# Antibody Fv variants against a DUF6483 family protein

The target was a DUF6483 family protein from Clostridia, or possibly one domain of it. Its modelled binding site was mostly helical, with many charged and polar side chains around a few hydrophobic ones.

Target sequence: MVVKINIYKSIGEVVRNMGKILLKNQDINLDTASSSDFIAIILKGLILQKEYNKAENILFDEIEKNKSDQMYKIALDFYEVLSEKSNEELLEGNFSKEEILQGLKDIEAIFNKR

Starting Fv: VH: QVQLVQSGAEVKKPGASVKVSCKASGYTFTDYYINWVRQATGQGLEWMGWISPFTGDTGYAQKFQGRVTMTRNTSISTAYMELSSLRSEDTAVYYCARGVRPYSRAQLAYWGQGTTVTVSS VL: QSVLTQPPSVSAAPGQKVTISCSGSSSNIGGFDVSWYQQLPGTAPKLLIYDDNKRASGIPDRFSGSKSGTSATLGITGLQTGDEADYYCGTDDSSGSLKGVFGGGTKLTVL

Predicted complex (target, then binder):
Amino acid sequence: MVVKINIYKSIGEVVRNMGKILLKNQDINLDTASSSDFIAIILKGLILQKEYNKAENILFDEIEKNKSDQMYKIALDFYEVLSEKSNEELLEGNFSKEEILQGLKDIEAIFNKR
Amino acid sequence: QVQLVQSGAEVKKPGASVKVSCKASGYTFTDYYINWVRQATGQGLEWMGWISPFTGDTGYAQKFQGRVTMTRNTSISTAYMELSSLRSEDTAVYYCARGVRPYSRAQLAYWGQGTTVTVSS
Amino acid sequence: QSVLTQPPSVSAAPGQKVTISCSGSSSNIGGFDVSWYQQLPGTAPKLLIYDDNKRASGIPDRFSGSKSGTSATLGITGLQTGDEADYYCGTDDSSGSLKGVFGGGTKLTVL
Repeated sequence: MVVKINIYKSIGEVVRNMGKILLKNQDINLDTASSSDFIAIILKGLILQKEYNKAENILFDEIEKNKSDQMYKIALDFYEVLSEKSNEELLEGNFSKEEILQGLKDIEAIFNKR
Repeated sequence: QVQLVQSGAEVKKPGASVKVSCKASGYTFTDYYINWVRQATGQGLEWMGWISPFTGDTGYAQKFQGRVTMTRNTSISTAYMELSSLRSEDTAVYYCARGVRPYSRAQLAYWGQGTTVTVSS
Repeated sequence: QSVLTQPPSVSAAPGQKVTISCSGSSSNIGGFDVSWYQQLPGTAPKLLIYDDNKRASGIPDRFSGSKSGTSATLGITGLQTGDEADYYCGTDDSSGSLKGVFGGGTKLTVL
């Protein structure tokens, strides 16, 4: 699947576009889907486009609004996916392994860590 | 090189509003929060809030909730801070700042030159 | 008043060493990285230290930062008259909505 995120105006437009593409190939139940489910989809799409900084921006923006256990898991999964990438691929998106470690540290602090 | 250039000084009467602009260059504007910080004469730094230029989402310090509005125009890489119902205590230098990381609120690497807002009768 | 507590002033002679403390809590310094700023009169703040102990670009190594528990310290060696300024610490705070917070500032006088 090739996903292009048209980041023109707002997160709502990104979510709508991603949702349409992912519904074809997906187990998400839209009747019970939460905003967290849509954020996870957006983050995956931005990672595919190597927009790592925008993805991180959105992650922390959503954590401000929602400190749930589900959002904590989404944050950890986000950094796990990035940690599996090569230094070269991260650099293509102006990102680094050091930034992964700093981001994880900040996530633990925000959620009063364990 | 990263640069933040702010609008010029403003003189306002109590009860009015002021809108300060902050034009960014030298980086991808939508990647990083813009923070606003003010400083009254002879006083310390006071964090006002942030805006995500990508999403338009904001977070405001409780003290300013209901009087401050932060916006942006991504086509011209410009952030705005509007403060309404001005009082003499709002006389300060207002700064925009970008952090070291996309989500930074308190590690502010790049600062605008400041905009002096004077509120007097 | 300030969430982060700094001494209001410190002083030392040229060539000497000074430290500036910043005290907070587990919701700020204890959990988040600390930054330090220099503000020369009439100018915007300038980032000196971020991530507790990393120097910003162009900052000489006579400036250093450290953190222990809920307290952070800025160290300045080889004091110069041009170091006379106000110094601020800053960090995130998670007591309530996540926000930025600053110390009240420390005026450094070089005598």

All structures and outcomes here came from computation, and no affinity was measured. Numbering runs sequentially along each chain rather than following an antibody scheme. Each variant was compared with the parent sequence, meaning the best design at that point.

## Light-chain Phe32→Val

In CDR-L1, Phe32 rested against target Ala109 and Ile110. With valine there, predicted binding was much weaker, and the change was dropped. The variant could not be placed reliably on the target, leaving it unclear whether the lost ring or valine's branched shape was responsible.

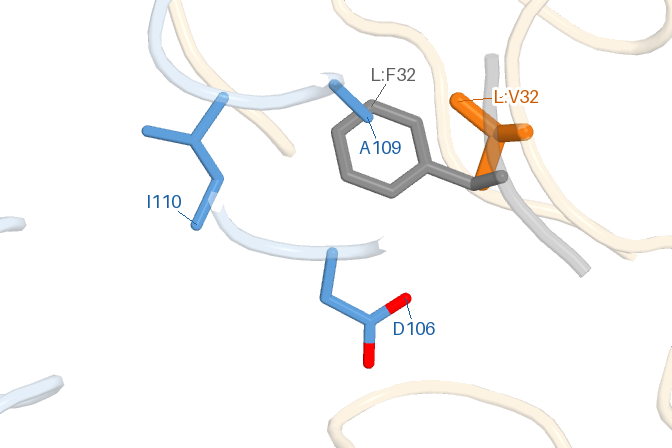
Light-chain Phe32→Val near target Asp106, Ala109 and Ile110, with the old side chain gray, the new one orange and target residues blue. In every panel, a dashed line is a polar contact in that particular model; some don't hold up in repeat predictions, and the text doesn't count them.

## Light-chain Ser94→Asn

Ser94 in CDR-L3 had no consistent target contact. Asparagine made the modelled interaction much stronger, and this variant became the parent sequence. Asn94 only grazed target Ala109 and Ile110, but contacts appeared elsewhere: heavy-chain Trp50 with target Glu64, heavy-chain Arg101 with target Asp106, and light-chain Asp33 with target Gln102. Light-chain Lys67 also no longer sat near the like-charged target Lys105, so the benefit may have been indirect.

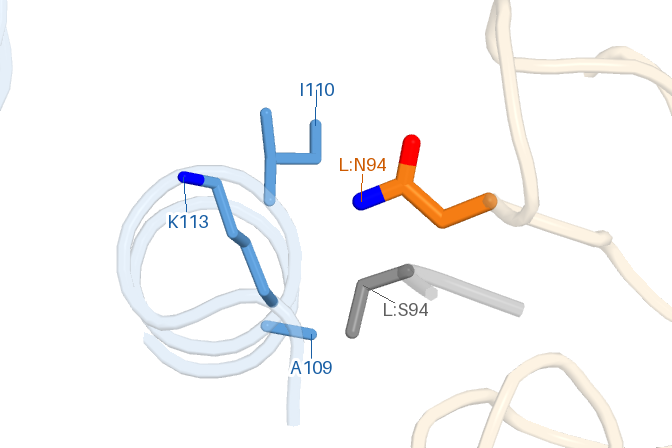
Light-chain Ser94→Asn with target Ala109, Ile110 and Lys113.

## Heavy-chain Asp31→Ser

Asp31 in CDR-H1 formed a salt bridge with target Lys54, touched target Asn53 and made a backbone hydrogen bond to target Asn57. The predicted effect of serine was strongly negative, so aspartate stayed. No dependable binding geometry emerged. The salt bridge probably outweighed any repulsion from nearby target Glu51.

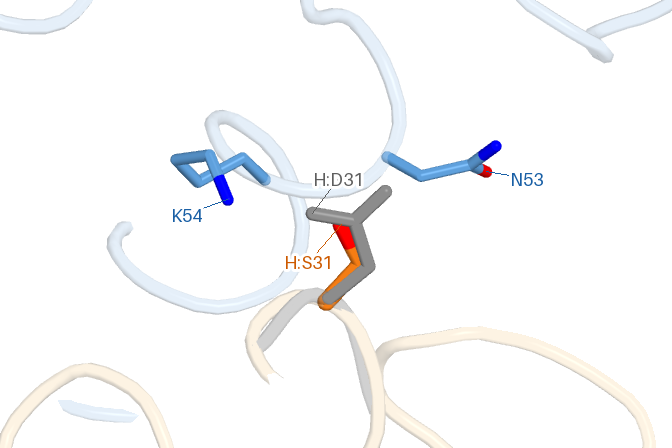
Heavy-chain Asp31→Ser overlaid on the parent's pose, with target Asn53 and Lys54.

## Heavy-chain Tyr103→Leu

Tyr103 in CDR-H3 lay against target Glu56, Phe60 and Asp106, hydrogen-bonding to the last. The leucine variant was a far poorer predicted binder and was set aside. Its placement was uncertain, but a shorter side chain with no polar tip presumably could not both cover the target's phenylalanine and engage its aspartate.

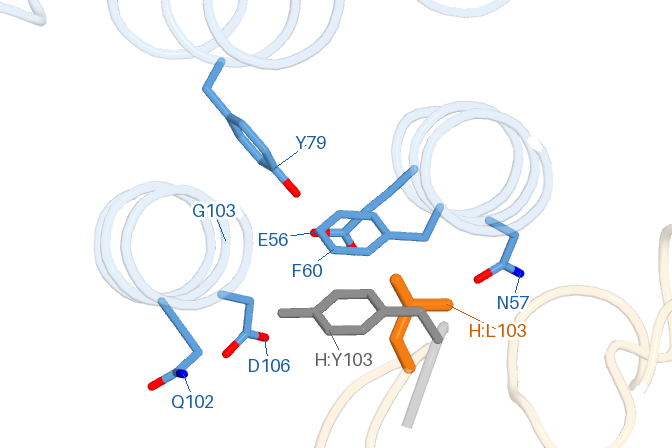
Heavy-chain Tyr103→Leu among target residues including Glu56, Phe60 and Asp106.

## Heavy-chain Phe54→Asp

The ring of Phe54 in CDR-H2 contacted target Lys54 and Ile58. Aspartate left predicted binding much weaker and was not kept. The prediction gave no trustworthy arrangement of the complex. A small, charged group was probably a poor substitute for a ring covering nonpolar surface.

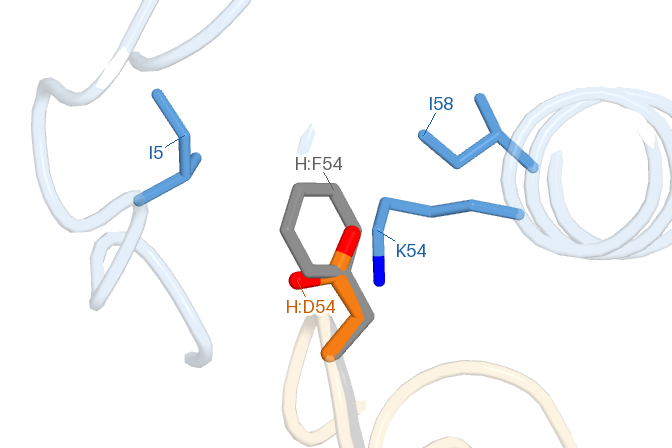
Heavy-chain Phe54→Asp overlaid on the parent's pose, with target Ile5, Lys54 and Ile58.

## Heavy-chain Pro102→Ser

Pro102 in CDR-H3 sat against target Asn53 and Asn57. Serine had a positive predicted effect and was carried forward. It still touched target Asn53 and added a hydrogen bond to target Glu56, which proline cannot donate. That bond may have outweighed the loss of the recently gained heavy-chain Trp50 and Arg101 contacts.

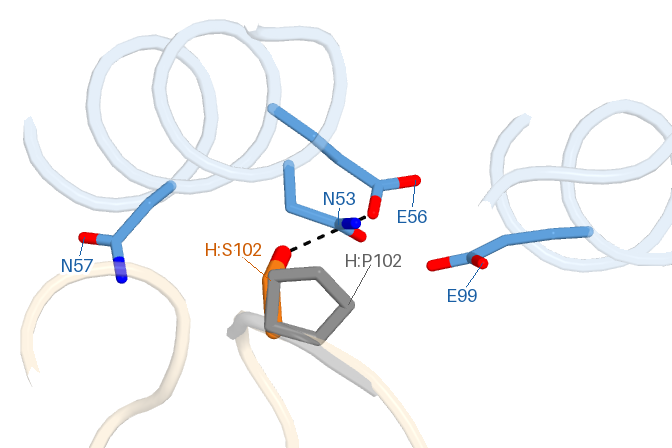
Heavy-chain Pro102→Ser with target Asn53, Glu56, Asn57 and Glu99.

## Heavy-chain Tyr33→Arg

Tyr33 in CDR-H1 touched target Asn57 and hydrogen-bonded to the backbone of target Asp61. The modelled interaction got stronger with arginine, which joined the parent sequence. Arg33 formed salt bridges with target Asp61 and Glu64, suggesting that a positive charge suited this acidic stretch of helix. Heavy-chain Ser52, Thr58 and Ser102 also gained hydrogen bonds.

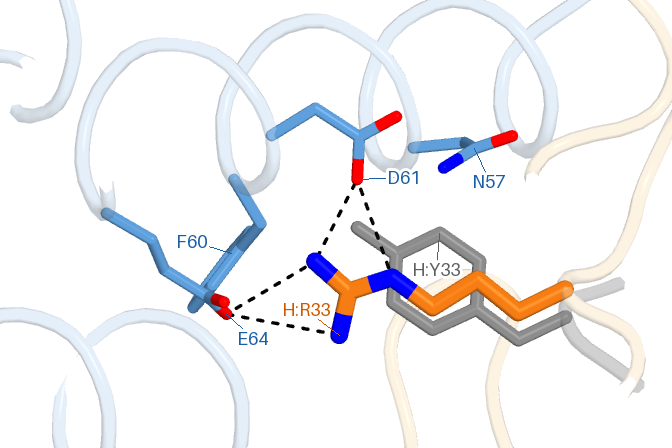
Heavy-chain Tyr33→Arg with target Asn57, Phe60, Asp61 and Glu64.

## Heavy-chain Phe54→Tyr

By now, Phe54 contacted target Ser10, Lys54 and Ile58. Predicted binding was about the same with tyrosine, so phenylalanine remained. The new ring still lay against target Lys54 and Ile58. Taken with the aspartate variant, this suggested that aromatic packing mattered here, while a hydroxyl added little.

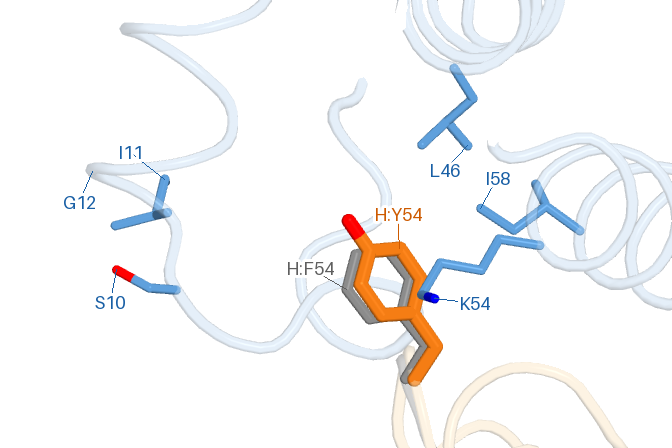
Heavy-chain Phe54→Tyr among target residues including Ser10, Lys54 and Ile58.

## Light-chain Lys54→Gln

Light-chain Lys54, in CDR-L2, made a salt bridge with target Glu98. The change to glutamine had little predicted effect and was not adopted. Gln54 found no lasting partner, so the original bridge probably contributed little, as is common for ion pairs exposed to water.

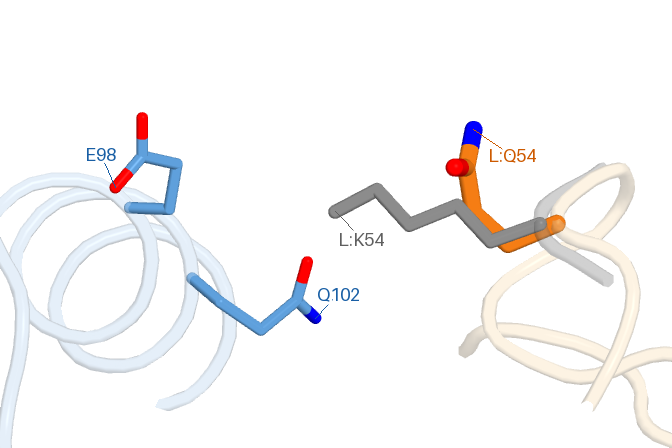
Light-chain Lys54→Gln with target Glu98 and Gln102.

## Heavy-chain Arg101→Thr

Arg101 in CDR-H3 leaned on target Glu99 and Gln102. The threonine variant was a comparable predicted binder, and the parent sequence stood. Thr101 only brushed target Glu99, and light-chain Asn94 lost hydrogen bonds it had acquired by this stage. Neither set of contacts seemed essential.

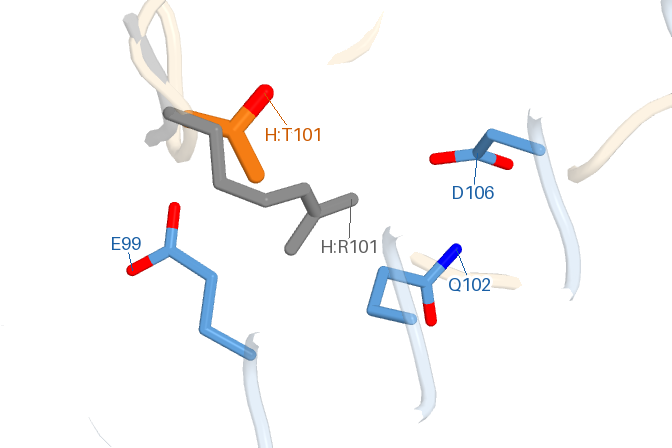
Heavy-chain Arg101→Thr with target Glu99, Gln102 and Asp106.

## Heavy-chain Tyr103→Arg

Tyr103 still contacted target Glu56, Phe60 and Asp106. With arginine, predicted binding was weaker, and tyrosine was retained. Arg103 touched target Phe60 and formed salt bridges with both acidic residues, but hydrogen bonds from heavy-chain Ser52 and Ser102 were lost or rearranged. As with leucine, the likely shortfall was the missing combination of a flat ring and a hydroxyl.

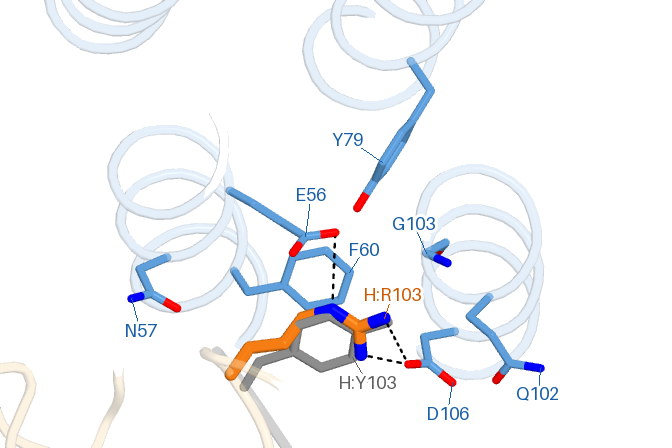
Heavy-chain Tyr103→Arg among target residues including Glu56, Asn57, Phe60 and Asp106.

## Light-chain Asn94→Glu

Asn94 hydrogen-bonded to target Lys67 and the backbone of target Ile110. Glutamate left the modelled interaction essentially unchanged and was not carried forward. It only skimmed target Ala109, Ile110 and Asn112, while light-chain Phe32 lost contact with target Ile110. Asparagine's particular hydrogen bonds therefore seemed not to explain its advantage over serine.

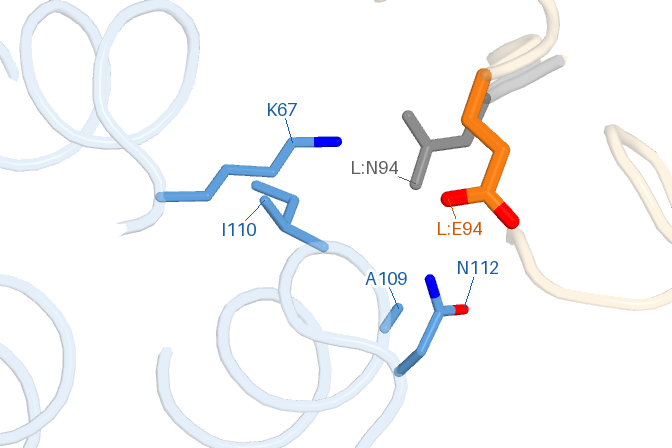
Light-chain Asn94→Glu with target Lys67, Ala109, Ile110 and Asn112.

## Light-chain Phe32→Gly

Phe32 still covered target Ala109 and Ile110. Removing its side chain made little difference to predicted binding, and the parent sequence was kept. Gly32 made only faint contact with target Lys105, light-chain Asn94 lost its hydrogen bonds, and heavy-chain Trp50 gained one to target Glu64. The contacts did not explain the contrast with valine. Branching may have been the problem, or the intervening changes may have made the ring dispensable.

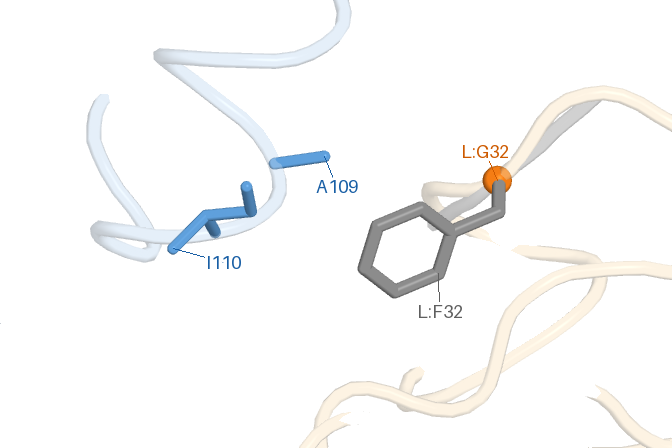
Light-chain Phe32→Gly with target Ala109 and Ile110.

## Light-chain Asp51→Gln

Asp51 in CDR-L2 touched target Gln102. The predicted effect of glutamine was neutral, so aspartate stayed. Gln51 held the same contact, and heavy-chain Arg101 gained salt bridges to target Glu56 and Glu99. This again suggested that the arginine's contacts counted for little.

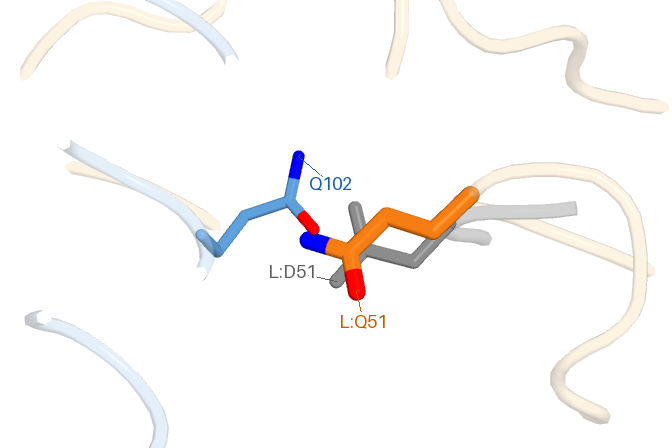
Light-chain Asp51→Gln with target Gln102.

## Heavy-chain Asp57→Asn

Asp57 in CDR-H2 paired with target Lys65 but lay near the like-charged target Asp61. Predicted binding held steady with asparagine, which was not adopted. The amide hydrogen-bonded to target Asp61, while the salt bridge and the bond from heavy-chain Thr58 to target Lys65 disappeared. Gains and losses plausibly cancelled.

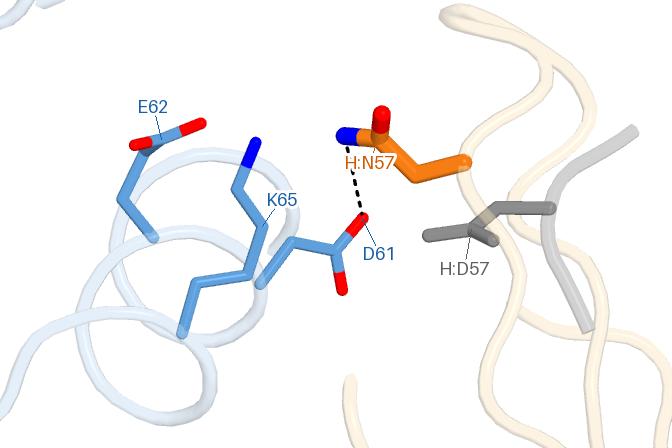
Heavy-chain Asp57→Asn with target Asp61, Glu62 and Lys65.

## Heavy-chain Ser102→Phe

Ser102 hydrogen-bonded to target Glu56 and to the backbone of target Asn53 and Asn57. Phenylalanine gave a poorer predicted binder and was discarded. The ring contacted target Asn53, Phe95 and Glu99 but made none of those bonds, and heavy-chain Thr30 and Asp31 lost contacts. Its bulk may have disturbed a close polar fit.

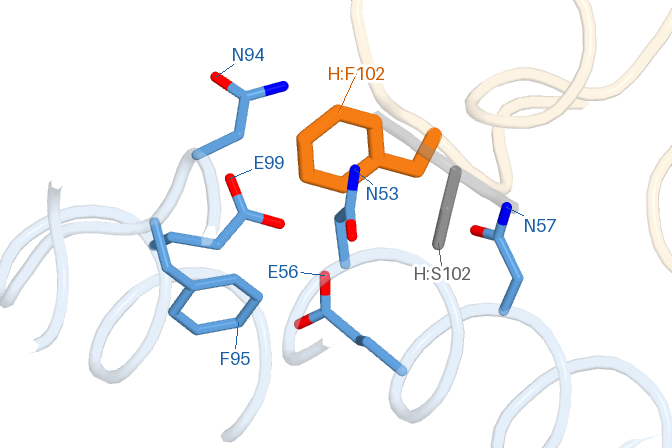
Heavy-chain Ser102→Phe among target residues including Asn53, Glu56, Phe95 and Glu99.

## Heavy-chain Thr55→Val

Thr55 in CDR-H2 rested on target Ile58. The modelled interaction was about as strong with valine, and threonine remained. The similarly shaped valine preserved that contact, suggesting that the hydroxyl was unnecessary. Light-chain Asn94 again lost its hydrogen bonds without evident cost.

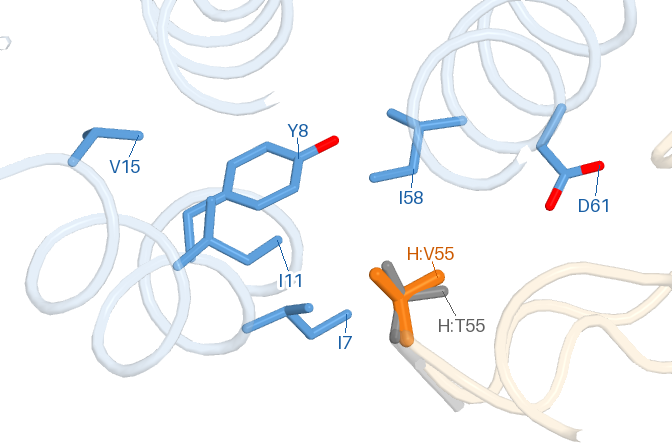
Heavy-chain Thr55→Val among target residues including Ile11, Ile58 and Asp61.

## Light-chain Ser94→Asn + heavy-chain Pro102→Ser + heavy-chain Tyr33→Arg

The best design combined these three changes. It was a far better predicted binder than the starting Fv, and its interface was modelled with confidence.

Final Fv: VH: QVQLVQSGAEVKKPGASVKVSCKASGYTFTDYRINWVRQATGQGLEWMGWISPFTGDTGYAQKFQGRVTMTRNTSISTAYMELSSLRSEDTAVYYCARGVRSYSRAQLAYWGQGTTVTVSS VL: QSVLTQPPSVSAAPGQKVTISCSGSSSNIGGFDVSWYQQLPGTAPKLLIYDDNKRASGIPDRFSGSKSGTSATLGITGLQTGDEADYYCGTDDNSGSLKGVFGGGTKLTVL

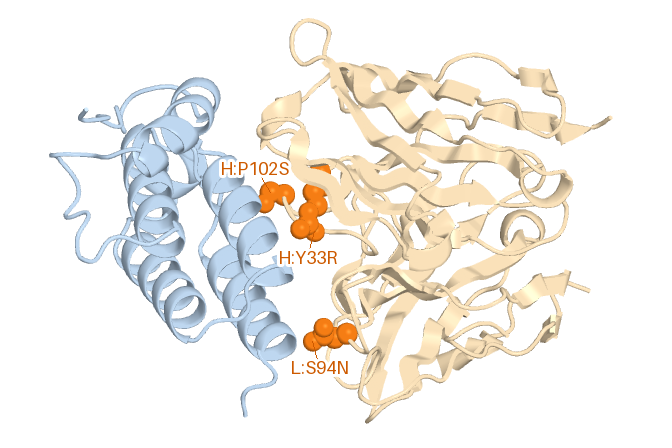
The final complex, with the target pale blue, the binder pale orange and side chains that differ from the start as orange spheres.

The predictions favored an interface carried largely by the heavy chain. Its preferred residues were Asp31 opposite target Lys54, Arg33 facing target Asp61 and Glu64, an aromatic residue at position 54 over target Ile58, a small hydrogen-bonding Ser102 beside target Glu56, and Tyr103 against target Phe60 and Asp106. At light-chain position 94, asparagine was favored over serine, and glutamate later did about as well as asparagine.

Heavy-chain positions 55, 57 and 101 and light-chain positions 51 and 54 tolerated the changes tried. The predictions argued against serine at 31, aspartate at 54, phenylalanine at 102, and leucine or arginine at 103 in the heavy chain. They also disfavored valine at light-chain position 32, at least in the starting sequence.